# Mutational trials of a minibinder against a Methanomicrobiales HEAT repeat protein

The target was a HEAT repeat protein from Methanomicrobiales, possibly a single domain of it.

Target sequence: MVTTYFCPRCWHHETRPIATCPRCGHDLAAEDILTYEERLLSALSHPIREHRMIAIEILGRLRYQKAVPQIARIVETESDYFLVREGLKALMRIGGPDCDKILTSLSQHHHSPLIRVLAEEFLQKGEPCHSRSQ

Starting binder: GSYSYKAFKRAMTKLFLHGGQRMDPQLAKEIDDLLANGSKDQVGSILSILAFNAKNAKDPKVKKQIQDLIDKYPARVSQ

The two are predicted to dock like this:
Amino acid sequence: MVTTYFCPRCWHHETRPIATCPRCGHDLAAEDILTYEERLLSALSHPIREHRMIAIEILGRLRYQKAVPQIARIVETESDYFLVREGLKALMRIGGPDCDKILTSLSQHHHSPLIRVLAEEFLQKGEPCHSRSQ
Amino acid sequence: GSYSYKAFKRAMTKLFLHGGQRMDPQLAKEIDDLLANGSKDQVGSILSILAFNAKNAKDPKVKKQIQDLIDKYPARVSQ
């Protein structure tokens, strides 16, 4: 019964716990103090695109307010339409005045017309019952 | 082809949300299939989350289930 331990950065494996990955130098002990939400937050900068996409989706579903600044930065700077769309959806799900301000600004000022339209659609979906009278 | 993105996304989502608290048989089968057939990046992503979940698992049965999935990976790579 050999237990295998993986470095989350480079996928190196060992047969015993280690504090520092011998292959890439990653500090494995620092990960012991992260909550799941903090791990998701750090995954927003993961080098694998699919990891970033899924982290955005889950942070939105968790309504994790601390993710808002980094998700907003992703939406503002990313060229990948589907990653940006997921970011806008996450901002709508998280909600609140900061998210409303960000979505409004994006609907008016984002350089991509596709993103401006999408931000407006999500802004309308996130509004309370009052907006449904139309 | 690579392993279906939809199946990969589903597995990753469940692993993030459930953490080390559970590993149901259907998820374990999905992970096992992905580790055998997924792309290098997909496998790496799954192994990273599995390692984190195994470390944080409180139930020894769940911890062992997760670790057993991790421990199969080196044997598959050597084939």
């Amino acid at each position: 019964m050999v237990t295998t331990y993986f470095c989350p950065r480079c996928w190196h494996h060992e047969t015993r716990p280690i504090a520092t990955c011998p292959r890439c130098g990653h500090d494995l002990a620092a990960e012991d103090i992260l909550t799941y939400e903090e791990r998701l937050l750090s995954a927003l900068s993961h080098p694998i695109r699919e990891h970033r996409m899924i982290a955005i989706e889950i942070l939105g579903r968790l309504r994790y307010q601390k993710a808002v600044p980094q998700i907003a930065r992703i939406v503002e700077t990313e060229s990948d339409y589907f990653l940006v769309r997921e970011g806008l959806k996450a901002l709508m799900r998280i909600g609140g005045p900061d998210c409303d301000k960000i979505l409004t600004s994006l609907s008016q000022h984002h350089h991509s017309p596709l993103i401006r339209v999408l931000a407006e659609e999500f802004l309308q979906k996130g509004e309370p019952c009052h907006s449904r009278s139309q | 082809g690579s392993y279906s993105y939809k199946a990969f996304k589903r597995a990753m989502t469940k692993l993030f949300l459930h953490g080390g608290q559970r590993m149901d048989p259907q998820l374990a089968k999905e992970i096992d299939d992905l580790l055998a057939n997924g792309s290098k990046d997909q496998v790496g992503s799954i192994l990273s989350i599995l390692a984190f979940n195994a470390k944080n698992a409180k139930d020894p049965k769940v911890k062992k289930q997760i670790q057993d999935l991790i421990d199969k990976y080196p044997a598959r790579v050597s084939q």

All structures and binding outcomes described here were computed, not measured.

## Trial 1. Leu17Ala/Ser48Glu

In the starting binder, which was the first reference, Leu17 in helix 1 lay against target Ile58, and Ser48 in helix 3 against target Pro8. The double mutant came out behind in the prediction. It could not be placed reliably on the target. Lost hydrophobic contact or crowding by the larger glutamate may have been responsible.

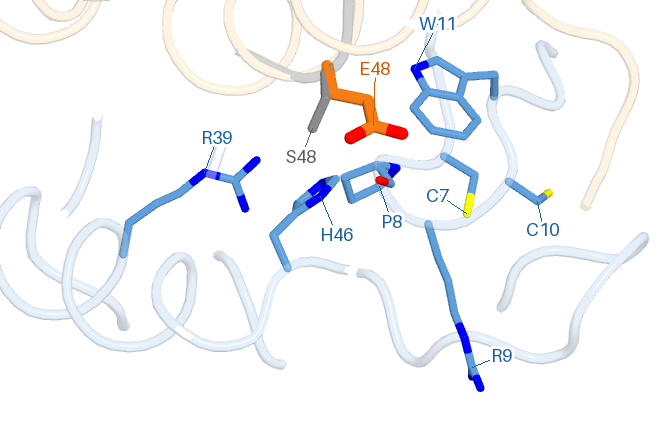
Ser48Glu laid onto the earlier design's pose near target Pro8 and Trp11, with the old side chain gray, the new one orange and target residues blue. In every panel, a dashed line is a polar contact in that particular model; only those that persist from model to model count as bonds in the text.

## Trial 2. Gly19Met

Binder Gly19, in a loop, only grazed target Tyr36. With methionine there, the prediction put the variant behind the reference. No dependable binding pose emerged, so contacts offered no explanation.

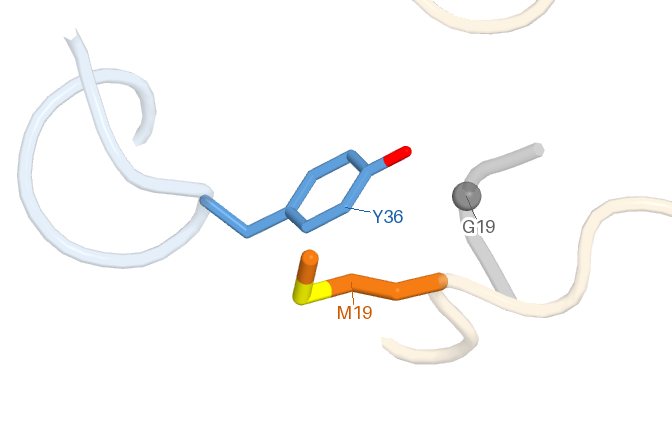
Gly19Met laid onto the earlier design's pose beside target Tyr36.

## Trial 3. Pro74Ala

Pro74, in binder helix 4, made marginal contact with target His13. The mutant came out ahead in the prediction and became the reference. Ala74 settled against His13, and binder Lys55 gained a hydrogen bond to the backbone of target Leu28. Proline lacks the amide hydrogen used in helical hydrogen bonding, so alanine probably suited this helix better.

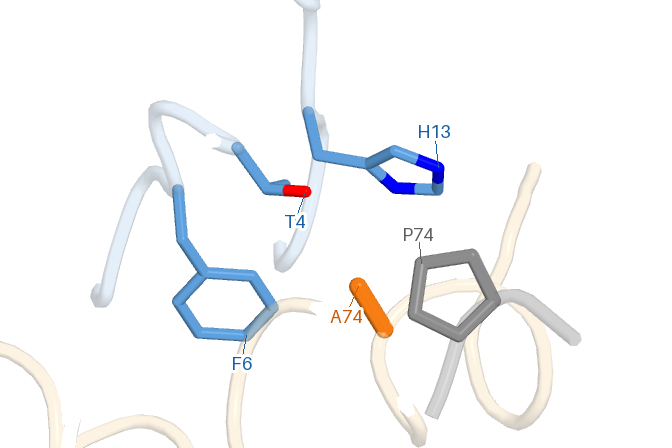
Pro74Ala near target Thr4, Phe6 and His13, with the old binder laid onto the new pose.

## Trial 4. Met12Leu/Thr13Ser

In binder helix 1, Met12 rested on target His51 and Ile54, while Thr13 brushed target Ile54, Ile58 and Arg61. This pair fell behind in the prediction. Leu12 kept Ile54 but lost His51, and Ser13 remained peripheral. Binder Lys9 and Leu17 also lost their hold on target Ile54 and Ile58, respectively, suggesting a looser fit of the helix.

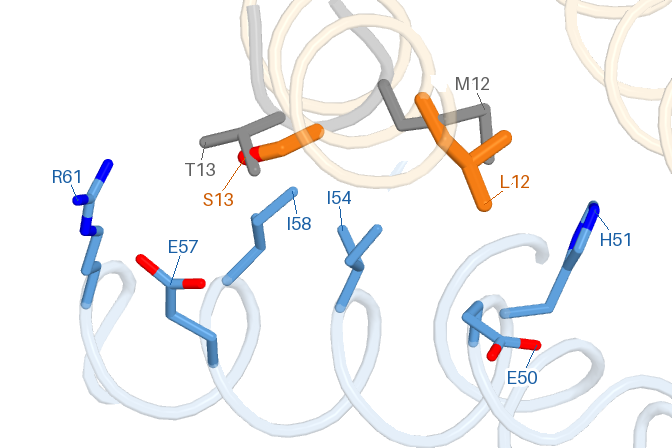
Met12Leu/Thr13Ser near target His51, Ile54 and Ile58.

## Trial 5. Phe16Leu/Asp41Glu

Binder Phe16, in helix 1, filled a patch formed by target Leu40, Ala43, His51, Ile54 and Ile58, and Asp41 in helix 3 touched target Ile48. The variant came out behind in the prediction. Leu16 retained a backbone hydrogen bond to target Tyr36 but no longer reached Ala43 or His51, while Glu41 shifted to target Trp11. Poorer filling of the patch was a plausible cause, although neither mutation was isolated.

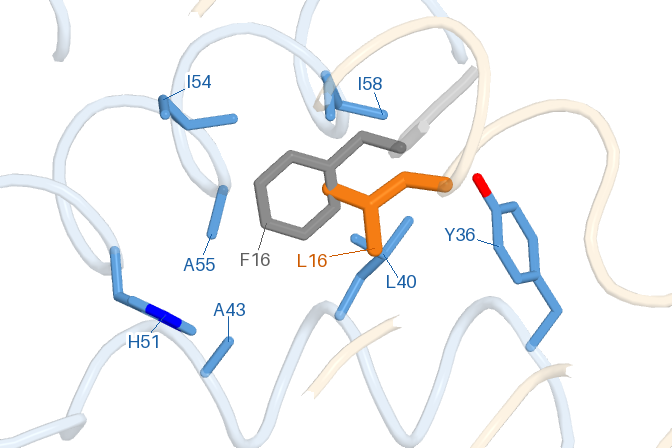
Phe16Leu among target Leu40, Ala43, His51, Ile54 and Ile58.

## Trial 6. Gly19Met

This loop mutation was repeated on the Ala74 reference, where Gly19 still skimmed target Tyr36. The prediction again left it behind. This time Met19 lay against Tyr36, but other contacts rearranged: among them, binder Lys9 lost target Ile54, and binder Asp41 moved from target Ile48 to Trp11. The contacts did not clearly account for the result.

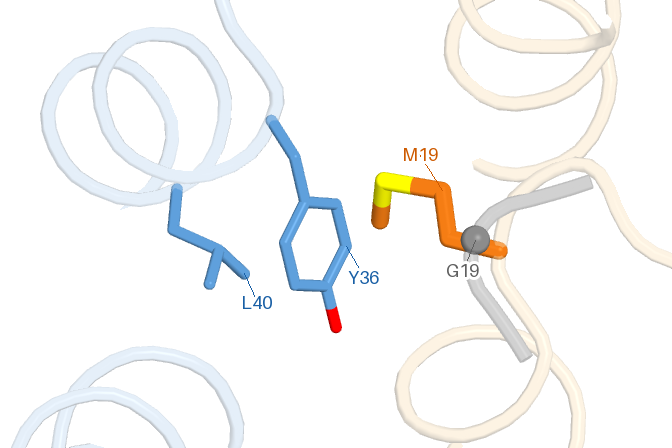
Gly19Met near target Tyr36 and Leu40.

## Trial 7. Asp41Asn/Asp71Leu

Binder Asp41 touched target Ile48, and Asp71 in helix 4 was hydrogen bonded to the backbone and side chain of target Thr4. The variant came out about level in the prediction, and the reference was kept. Asn41 met target Trp11, while Leu71 gave up the Thr4 bonds and leaned on target Val2. New hydrophobic contact may have offset the polar loss.

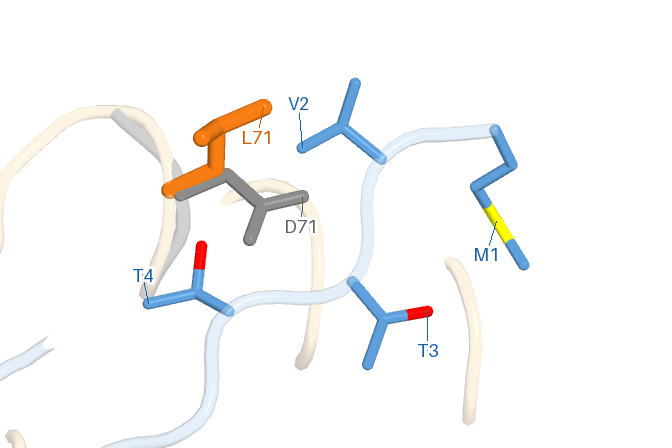
Asp71Leu beside target Met1, Val2, Thr3 and Thr4.

## Trial 8. Met12Leu

Binder Met12, which bridged target His51 and Ile54, was now mutated alone. The reference stayed ahead in the prediction. As in trial 4, Leu12 touched only Ile54, and binder Lys9 lost its own contact with that residue. In this sequence context, the shorter, branched side chain apparently could not reach His51.

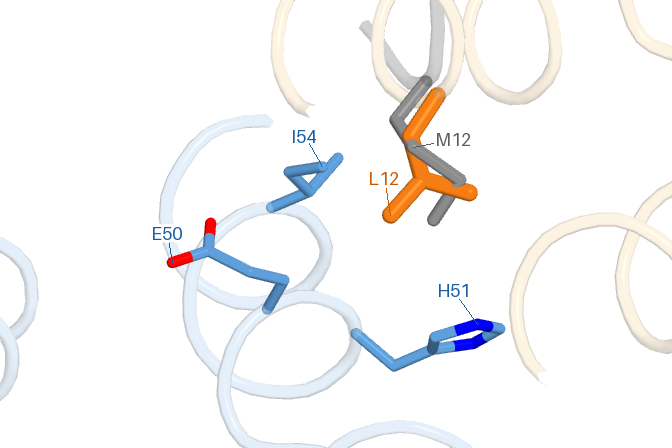
Met12Leu near target Glu50, His51 and Ile54.

## Trial 9. Phe8Val

Phe8, in binder helix 1, had only fleeting contact with target Glu50 in the reference. Its replacement came out behind in the prediction. Val8 made no stable target contact, and, among other shifts, binder Lys9 and Phe16 lost target Ile54 and His51, respectively. The ring may have helped position the helix, and valine is also a relatively poor helix former.

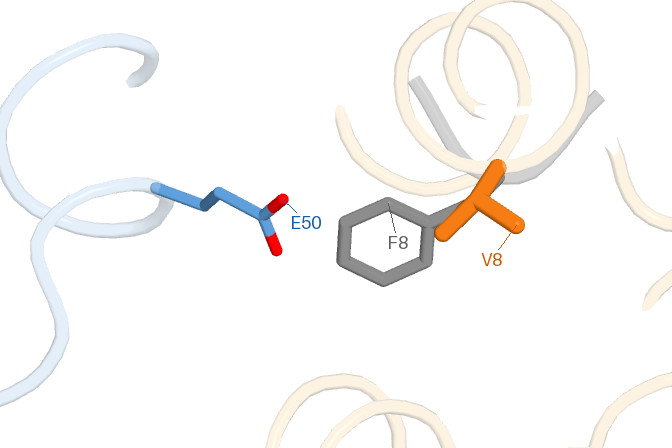
Phe8Val beside target Glu50.

## Trial 10. Asp41Glu/Phe52Met/Asn56Gln

All these positions lay in binder helix 3. Asp41 touched target Ile48, Phe52 rested on target Pro8 and Arg39, and Asn56 scarcely reached target Tyr36 and Arg39. The triple mutant moved ahead in the prediction and became the reference.

Glu41 turned to target Trp11, and Met52 added target Glu31 to the existing contacts. Gln56 lay along Arg39, hydrogen bonding to it and to the backbone of target Leu34 and Thr35. Glutamine's extra methylene probably brought its amide within reach of these partners, but credit could not be assigned to one mutation.

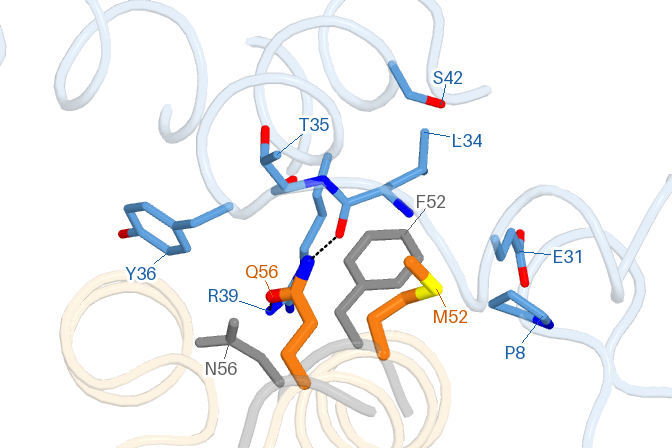
Phe52Met/Asn56Gln near target Pro8, Glu31, Leu34, Thr35 and Arg39.

## Trial 11. Ser45Arg/Ser48Gly/Ile70Val

In binder helix 3, Ser45 was hydrogen bonded to target His51, and Ser48 to target Trp11 and the Pro8 backbone. Ile70, in helix 4, lay against target Thr4. The prediction placed this variant far behind, with no trustworthy pose. Removing the serine hydroxyls, adding a bulky arginine and a helix-weakening glycine, or shortening Ile70 could each have contributed.

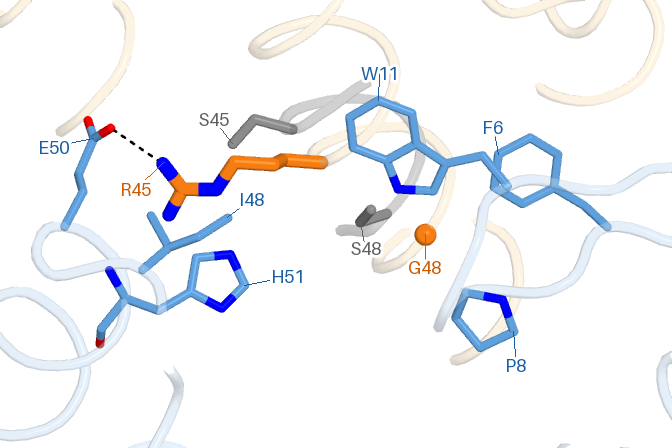
Ser45Arg/Ser48Gly near target Pro8, Trp11 and His51.

## Trial 12. Tyr5Leu/Gln56Arg

Tyr5, in binder helix 1, lay against target Glu50 and hydrogen bonded to it, while binder Gln56 bonded to target Leu34, Thr35 and Arg39. The pair came out far behind in the prediction. Leu5, lacking a hydroxyl, hardly met Glu50. Arg56 lost the glutamine's hydrogen bonds and put a positive charge beside Arg39. Lost bonding and charge repulsion were both likely costs.

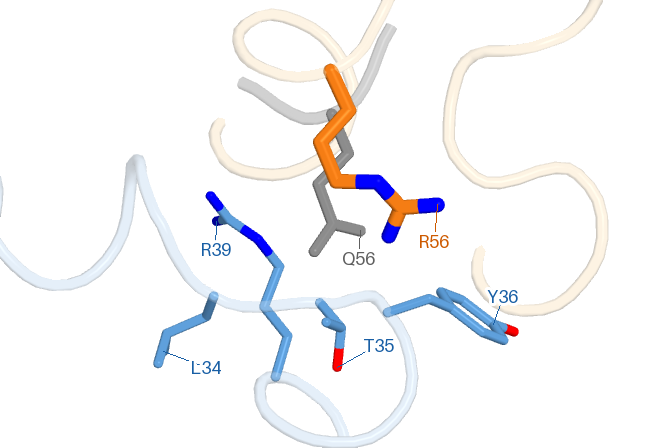
Gln56Arg near target Leu34, Thr35, Tyr36 and Arg39.

## Trial 13. Thr13Ser/Gly19Met

Binder Thr13 only brushed target Ile54, and Gly19 sat at the fringe of target Tyr36 and Arg39. Together, the mutations came out ahead in the prediction and were carried forward.

Ser13 stayed peripheral, whereas Met19 lay across Tyr36 and Arg39. Binder Gln56 also gained contact with Tyr36, although Met52 lost target Pro8 and Glu31. Because Gly19Met alone had fallen behind in trials 2 and 6, any benefit presumably depended on Ser13 or on the mutations from trial 10.

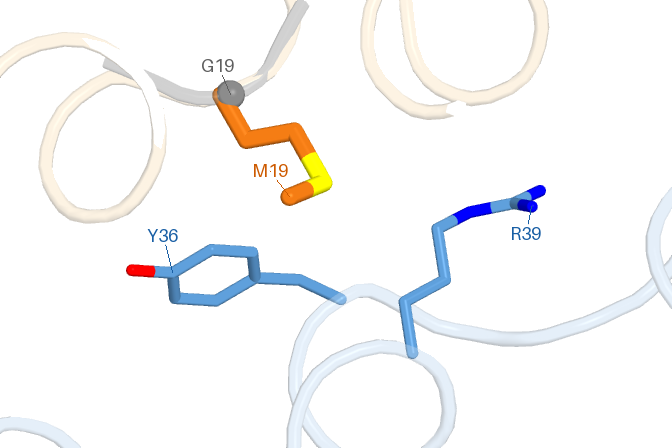
Gly19Met beside target Tyr36 and Arg39.

## Trial 14. Phe16Trp/Lys40Ile/Met52His

Binder Phe16 occupied its patch between target Leu40, Ala43, His51, Ile54 and Ile58. In helix 3, Lys40 grazed target Trp11, and Met52 grazed target Arg39 and His51. This combination finished far behind in the prediction.

Trp16 gained target Tyr36 and Arg39 but lost His51 and Ile54. Ile40 remained marginal, and His52 touched target Pro8 and hydrogen bonded to target Glu31. The larger indole may have fitted the patch poorly, though its effect was not isolated.

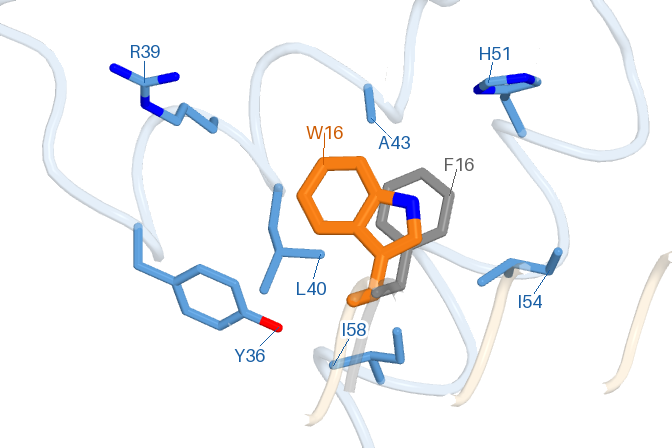
Phe16Trp among target Tyr36, Arg39, Leu40, Ala43, His51 and Ile54.

## Trial 15. Met12Leu/Ala75Lys

Binder Met12 now rested on target Glu50 and Ile54, and Ala75 in helix 4 lay at the edge of target His13. The double mutant came out ahead in the prediction and replaced the reference.

Leu12 kept both contacts and added target His51, which it had missed in trials 4 and 8. The intervening mutations may have positioned it better. Lys75 made little target contact, but a contribution from it could not be excluded.

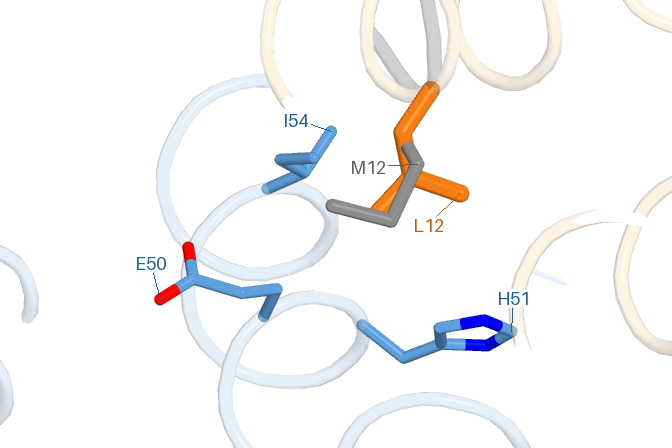
Met12Leu near target Glu50, His51 and Ile54.

## Trial 16. Met19Gly/Ser45Val/Met52Thr

Binder Met19 covered target Tyr36 and Arg39, Ser45 touched target Ile48 and hydrogen bonded to target His51, and Met52 skirted target Arg39, Ser42 and His46. The variant dropped far behind in the prediction.

Gly19 kept only a trace of contact with Arg39, and Thr52 was peripheral. Val45 pressed against target Trp11, Glu50 and His51 without the serine's hydrogen bonds, while binder Leu12 and Phe16 both lost His51. Disruption around this histidine and loss of the Met19 contacts were plausible causes.

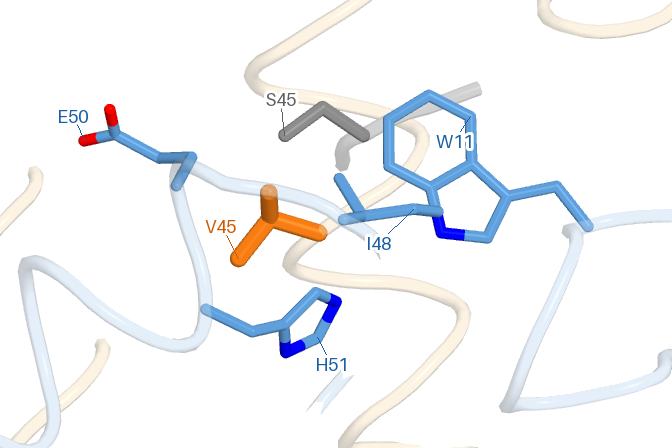
Ser45Val near target Trp11, Ile48, Glu50 and His51.

## Final design and target preferences

The best design was that of trial 15, carrying Met12Leu/Thr13Ser/Gly19Met/Asp41Glu/Phe52Met/Asn56Gln/Pro74Ala/Ala75Lys. It came out far ahead of the starting binder in the prediction, with a confidently modelled interface.

Final binder: GSYSYKAFKRALSKLFLHMGQRMDPQLAKEIDDLLANGSKEQVGSILSILAMNAKQAKDPKVKKQIQDLIDKYAKRVSQ

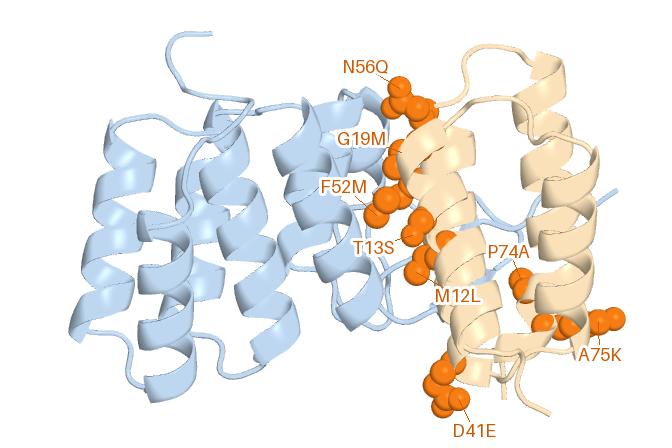
The final complex, with the target pale blue, the binder pale orange and side chains that differ from the start shown as orange spheres.

The predictions favored hydrophobic side chains in binder helix 1, with Phe16, Leu12 and Leu17 covering the target surface around Leu40, His51, Ile54 and Ile58. Binder Tyr5 supplied a hydrogen bond to target Glu50. Leu12 and the loop residue Met19 were favored only in combination with other mutations.

In helix 3, the favored designs had small hydroxyl side chains at positions 45 and 48, bonding to target His51 and Trp11. They also had a long neutral amide at 56 beside target Arg39, and Lys55 formed salt bridges with target Glu31 and Asp32. In helix 4, the predictions preferred alanine to proline at 74, against target His13. Binder Gln67, Ile70, Asp71 and Val77 engaged the target's N-terminal region, although position 71 appeared to tolerate leucine.

The predictions disfavored valine at binder position 8, as well as variants that resized Phe16, replaced either of these serines, or lost Tyr5 while placing a positive charge beside target Arg39. Apart from the valine, these mutations were tested only in groups, so their individual costs remained uncertain.